Tuning a minibinder against a Rhizomicrobium protein

The target was a DUF3168 domain-containing protein from Rhizomicrobium, possibly a single domain of it.

Target sequence: MTAPSWALQRAIFAALSADAAVTALIGTRIYDGVPAAAPLPYLVLGESEERDASSDTPATRHALRLTIWSRGGGTREVKEIAGAVIAVLHGAALTLSGHRLIDLAFTSAEYGRQSNGTATRAVLRFSAFTEPF

Starting binder sequence: SNYLSSLLWTLIMMMEDVELGQKLYERMMAAMEEGDEEEMFKVLDEIKAEGPDTEKFKDAYDDFKSALKAELA

The structures and binding effects described here were a model's predictions, not measurements.

The first round tried Y3L/Q22N. Y3, in the binder's first helix, lay against target P35, and Q22, in its second, against target W6. The pair rendered the binder far less sticky in the prediction, and no reliable complex emerged. Both new side chains were shorter and may have fallen short of their partners.

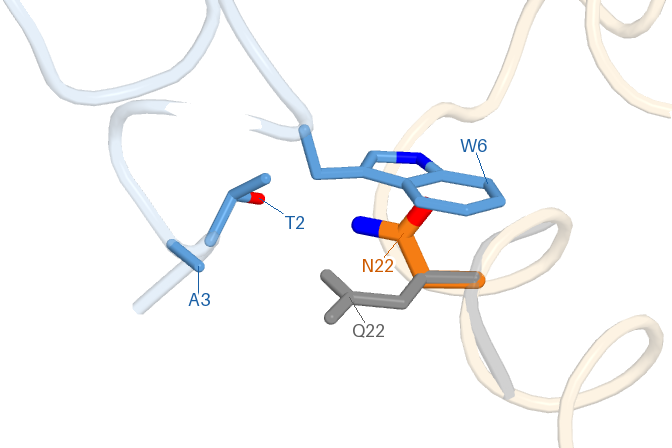
Q22N overlaid on the parent pose near target T2, A3 and W6, with the old side chain gray, the new one orange and target residues blue. Only one of the repeated predictions is pictured each time, with dashes for its possible hydrogen bonds; some don't hold up in repeat predictions, and the text doesn't count them.

Round two tried M13I/M14F/E19R/G21S. Binder M13 nestled against target W6, R10 and F13 and hydrogen-bonded to R10 through its backbone, while binder M14 met target F13. In the second helix, E19 grazed target M1 and T2, and G21 grazed target W6. The set appeared highly detrimental to predicted binding, leaving no trustworthy pose. Branched isoleucine might have fitted poorly where flexible methionine had lain, but any of the four could have been responsible.

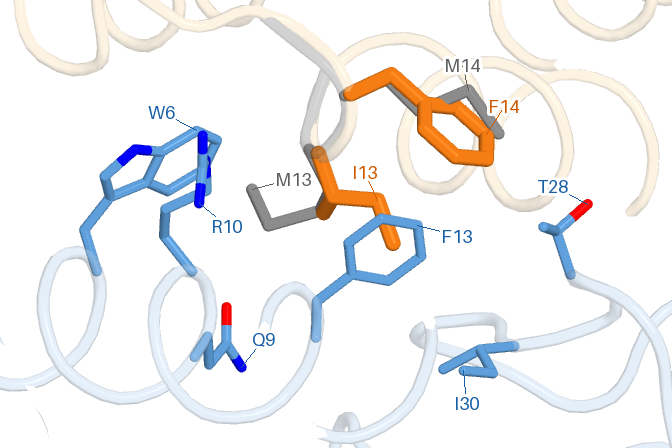
M13I and M14F overlaid on the parent pose, with target W6, R10 and F13.

Round three tried M13Q/Q22Y, changing two binder residues that shared target W6. Per the model, this probably lowered affinity sharply, and the binder could not be placed with confidence. Glutamine kept roughly methionine's length but was polar, perhaps a poor match for the target's aromatic rings.

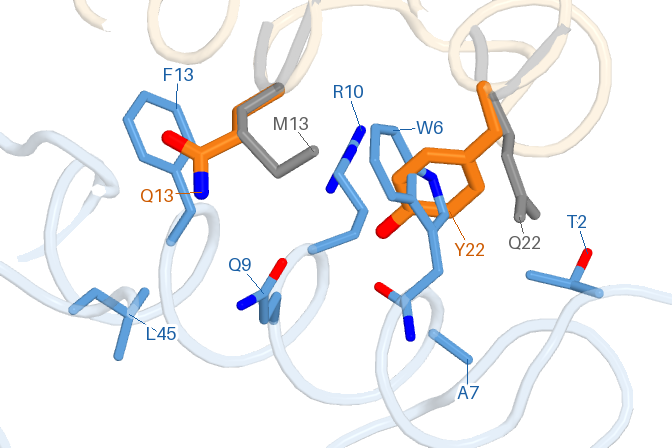
M13Q and Q22Y overlaid on the parent pose, with target W6, R10 and F13.

Round four tried W9L/Q22I. Binder W9, in the first helix, touched target Q9, F13, I30, Y31, D32 and L45 and hydrogen-bonded to Q9, while binder Q22 flanked target W6. With these in place, the modelled target was engaged far worse than by the parent sequence, with no dependable pose. Leucine offered neither tryptophan's broad ring nor its hydrogen-bond donor, a plausible cause, though Q22I was not tested separately.

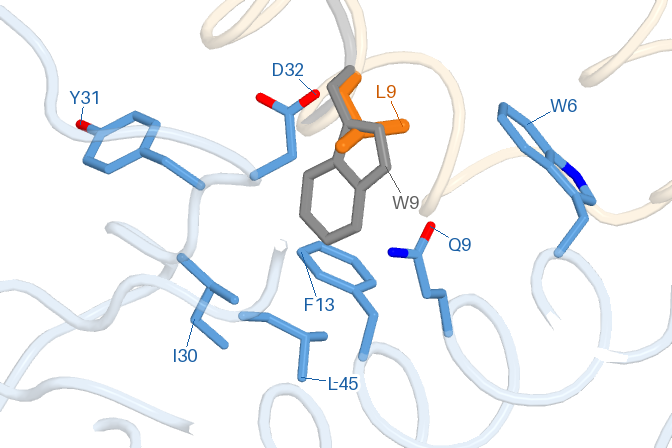
W9L overlaid on the parent pose, with target Q9, F13, I30 and L45.

Round five tried I12R/E16D. Binder I12 rested on target W6, and E16, in the loop after the first helix, brushed target R10. The predicted call was much weaker binding, without a credible complex. Arginine may have spoiled a nonpolar contact while bringing positive charge near target R10.

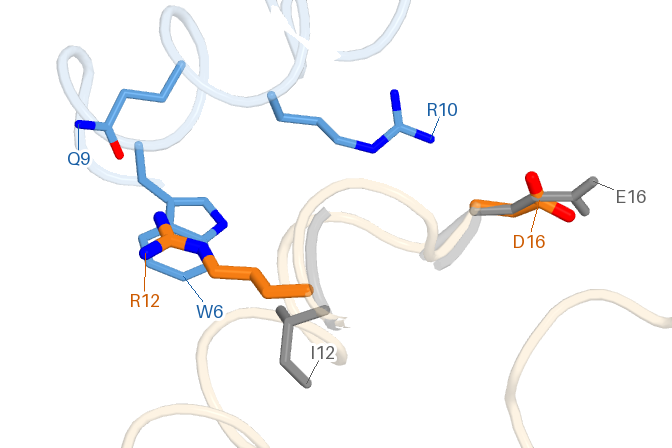
I12R and E16D overlaid on the parent pose, with target W6, Q9 and R10.

Round six tried K23E/K56D/K58R/A70E. Only K56, in the binder's fourth helix, had a steady partner, target T28. These replacements made the modelled binder stickier and were carried into a new parent sequence. D56 scarcely reached target T28 and the others still had no lasting contact, so the contacts did not explain the gain. The binder's more negative charge may have contributed.

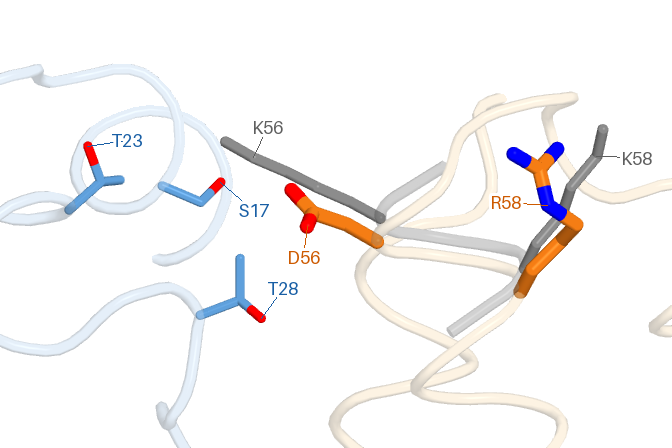
K56D and K58R, with target S17, T23 and T28.

Round seven tried Y3E/M14H. In the current parent, binder Y3 leaned on target P35 and A37, and binder M14 on target F13 and T28. The pair appeared beneficial to predicted binding and was kept. E3 hydrogen-bonded to the backbone of target A36, and H14 retained methionine's partners. Binder E19 and Q22 gained hydrogen bonds to the backbones of target M1 and A3, respectively, while binder S6 lost contact with target Y31. A carboxylate suits an exposed backbone NH, so E3 may have anchored this end of the helix, although H14 could have shared the credit.

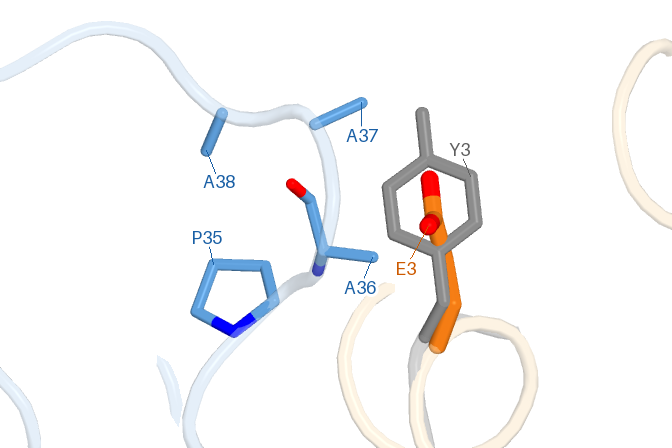
Y3E beside target P35, A36, A37 and A38.

Round eight tried S5N/S6G in the first helix. Binder S5 skimmed target D32, and binder S6 hydrogen-bonded to the backbone of target G33. According to the model, affinity probably fell steeply. N5 found no steady partner and G6 hardly met target G33. Binder L7 picked up target P35, but binder W9 lost target W6. Glycine removed the bonding hydroxyl and may also have loosened the helix.

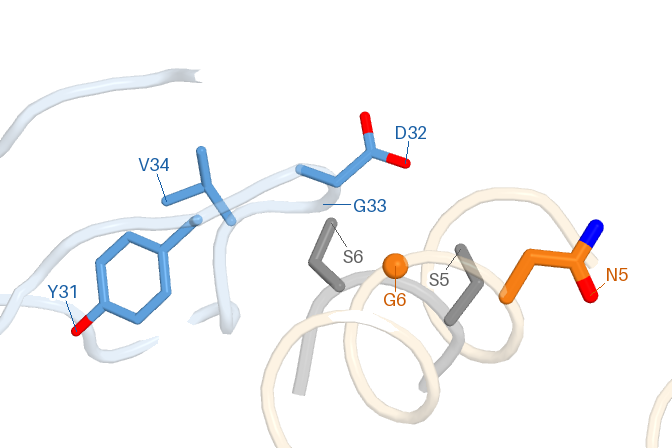
S6G and S5N, with target Y31, D32, G33 and V34.

Round nine tried E3Y/D56K, restoring two starting residues. Binder E3 had bonded to the target A36 backbone, and D56 had only grazed target T28. With these reversions, predicted engagement was worse than with the parent sequence. Binder Y3, K56 and S6 regained target P35, T28 and Y31, respectively. This suggested that those contacts were worth less than the hydrogen bond, the negative charge, or both.

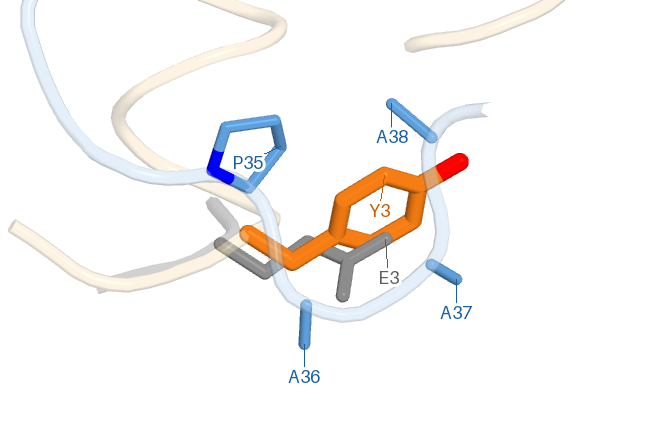
E3Y beside target P35, A36, A37 and A38.

Round ten tried E3M/M13E, replacing the binder's link to target A36 and the methionine among target W6, R10 and F13. The forecast was greatly reduced binding, with no convincing pose. Glutamate might have paired with target R10, but burying its charge between aromatic rings was probably costly, and methionine was a poor substitute for E3's hydrogen-bond acceptor.

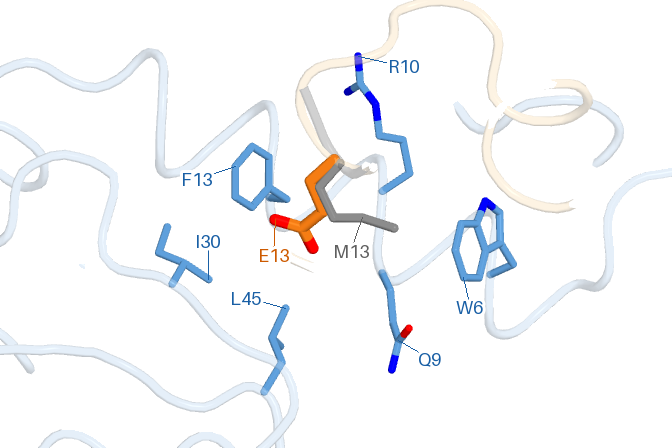
M13E overlaid on the parent pose, with target W6, R10 and F13.

Round eleven tried I12L/K65L. Binder I12 touched target W6, whereas K65, in the fourth helix, had no steady target contact. The pair rendered the binder stickier in the prediction and joined the parent sequence. L12 stayed on target W6, and L65 remained without a partner. Binder M13 added target Q9, while binder H14 lost target T28. Leucine kept position 12 nonpolar and generally favors helices more than isoleucine, so it may have settled this patch, but K65L could also have helped.

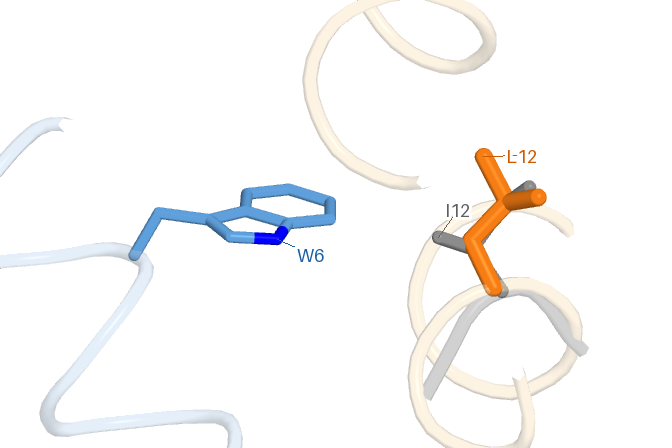
I12L beside target W6.

Round twelve tried H14Q/G21T. Binder H14 sat against target F13, and binder G21 lay just within reach of target W6. The change appeared severely detrimental to modelled binding, and the pose became uncertain. Threonine may have crowded target W6, as serine might have in round two, though losing histidine's ring was another possibility.

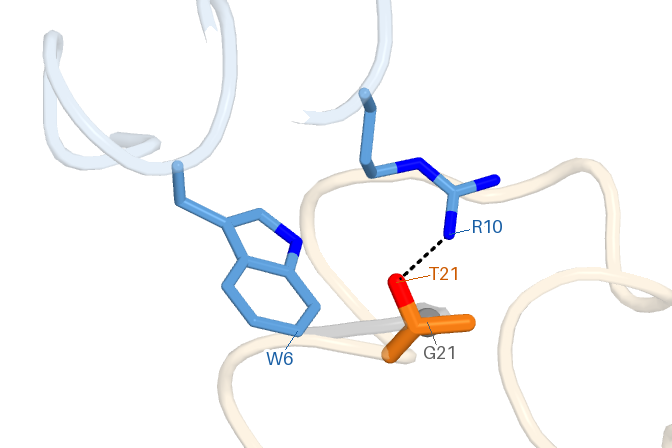
G21T near target W6 and R10.

Round thirteen tried E3K/Y25F. Binder E3 now touched target P35 and A36 besides making its hydrogen bond, and Y25, in the second helix, rested on target W6. The model pointed to much lower affinity. F25 kept target W6, but K3 had no stable partner. Binder S6 lost its bond to target G33, and binder W9 left target F13 and I30. New contacts from binder T10, Q22 and D56 to target D32, T2 and T28, respectively, did not compensate. Lysine could not accept a hydrogen bond, which may have let the first helix shift.

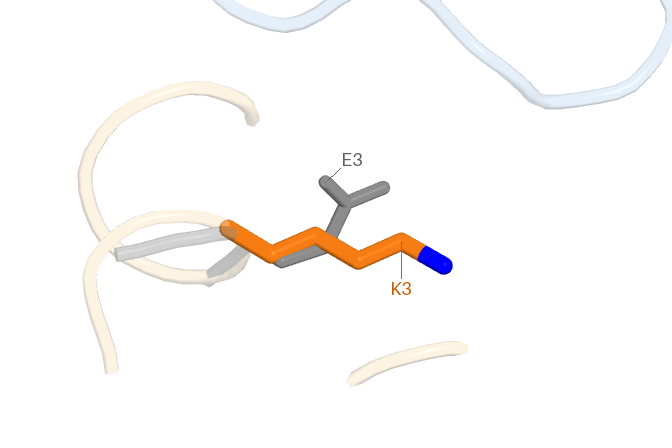
E3K with the parent binder laid onto the new pose, and no target residue near enough to draw.

Round fourteen tried M13T/E19L. Binder M13 contacted target W6, Q9, R10 and F13, and binder E19 touched target M1 and bonded to its backbone. With both replaced, the target was expected to be engaged far worse than by the parent sequence, and no pose was reliable. Threonine was probably too short to fill methionine's place, and leucine lacked glutamate's bonding group.

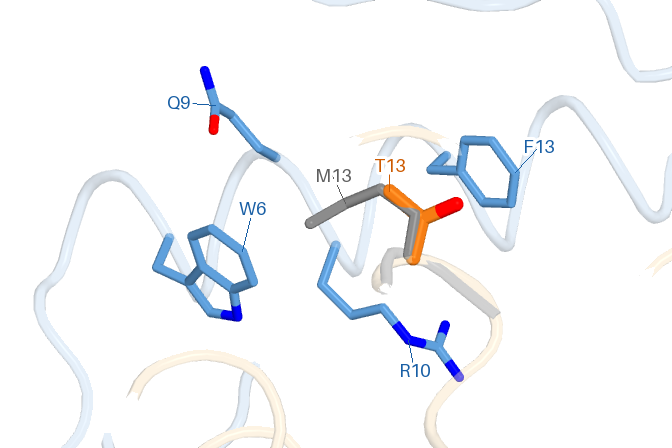
M13T overlaid on the parent pose, with target W6, Q9, R10 and F13.

Round fifteen tried M13F/D56Y, changing that same methionine and the binder aspartate at the edge of target T28. The predicted call was far weaker binding, again without a secure pose. Phenylalanine was nonpolar but perhaps too wide and rigid. Taken together, the variants at binder position 13 suggested a need for methionine's slim, flexible shape, though each had come with other replacements.

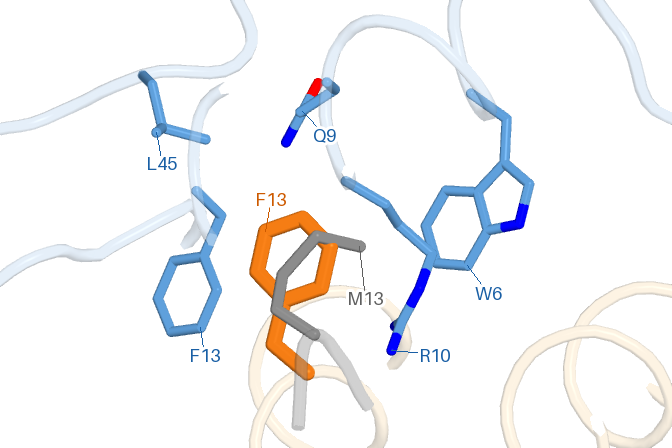
M13F with target W6, Q9, R10, F13 and L45.

Round sixteen tried E16L/Y25R. Binder E16 brushed target R10, and binder Y25 lay on target W6. The pair left the binder much less sticky in the prediction. The new residues kept those same partners, yet binder E3 lost target A36 and binder W9 lost target W6. The added net positive charge or the missing aromatic ring may have unsettled the interface, but the local contacts gave no clear answer.

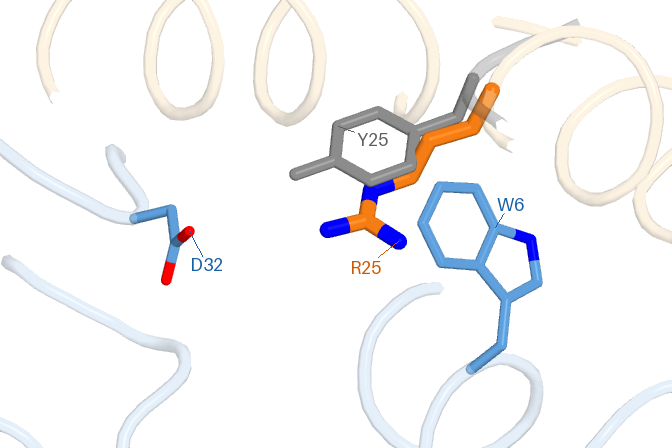
Y25R with target W6 and D32.

The best design was the one from round eleven, carrying Y3E/I12L/M14H/K23E/K56D/K58R/K65L/A70E. It had a confidently modelled interface and far better predicted binding than the start.

Final binder sequence: SNELSSLLWTLLMHMEDVELGQELYERMMAAMEEGDEEEMFKVLDEIKAEGPDTEDFRDAYDDFLSALKEELA

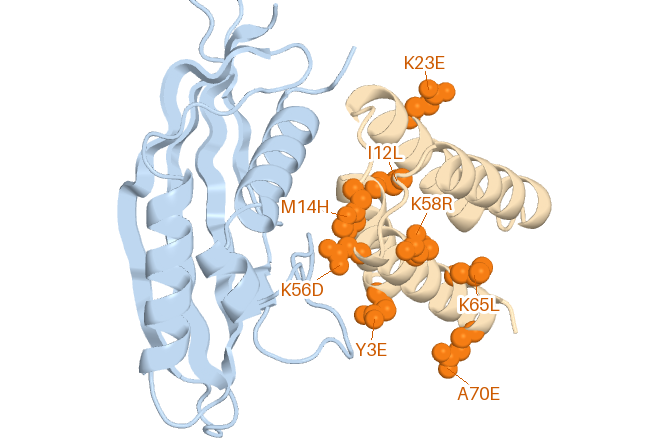
The whole final complex, with the target pale blue, the binder pale orange and side chains that differ from the start as orange spheres.

The predictions favored a binder built around W9 and M13: a broad aromatic ring spanning target W6, Q9, F13, I30, Y31, D32 and L45, and a flexible nonpolar chain among target W6, R10 and F13. Binder L12, Q22 and Y25 helped enclose target W6, H14 covered target F13, and V18 met target R10 and S97. Around this core, the favored side chains were polar and reached the target's backbone: binder E3 to A36, S6 to G33, T10 to I30, E19 to M1 and Q22 to A3. Binder S6 also bonded to the target's D32.

The predictions argued against shrinking binder W9, replacing M13 or Q22, removing the S6 hydroxyl, enlarging G21, or placing positive charge at binder positions 3, 12 or 25. Because every round combined replacements, these preferences remained inferences about the individual positions.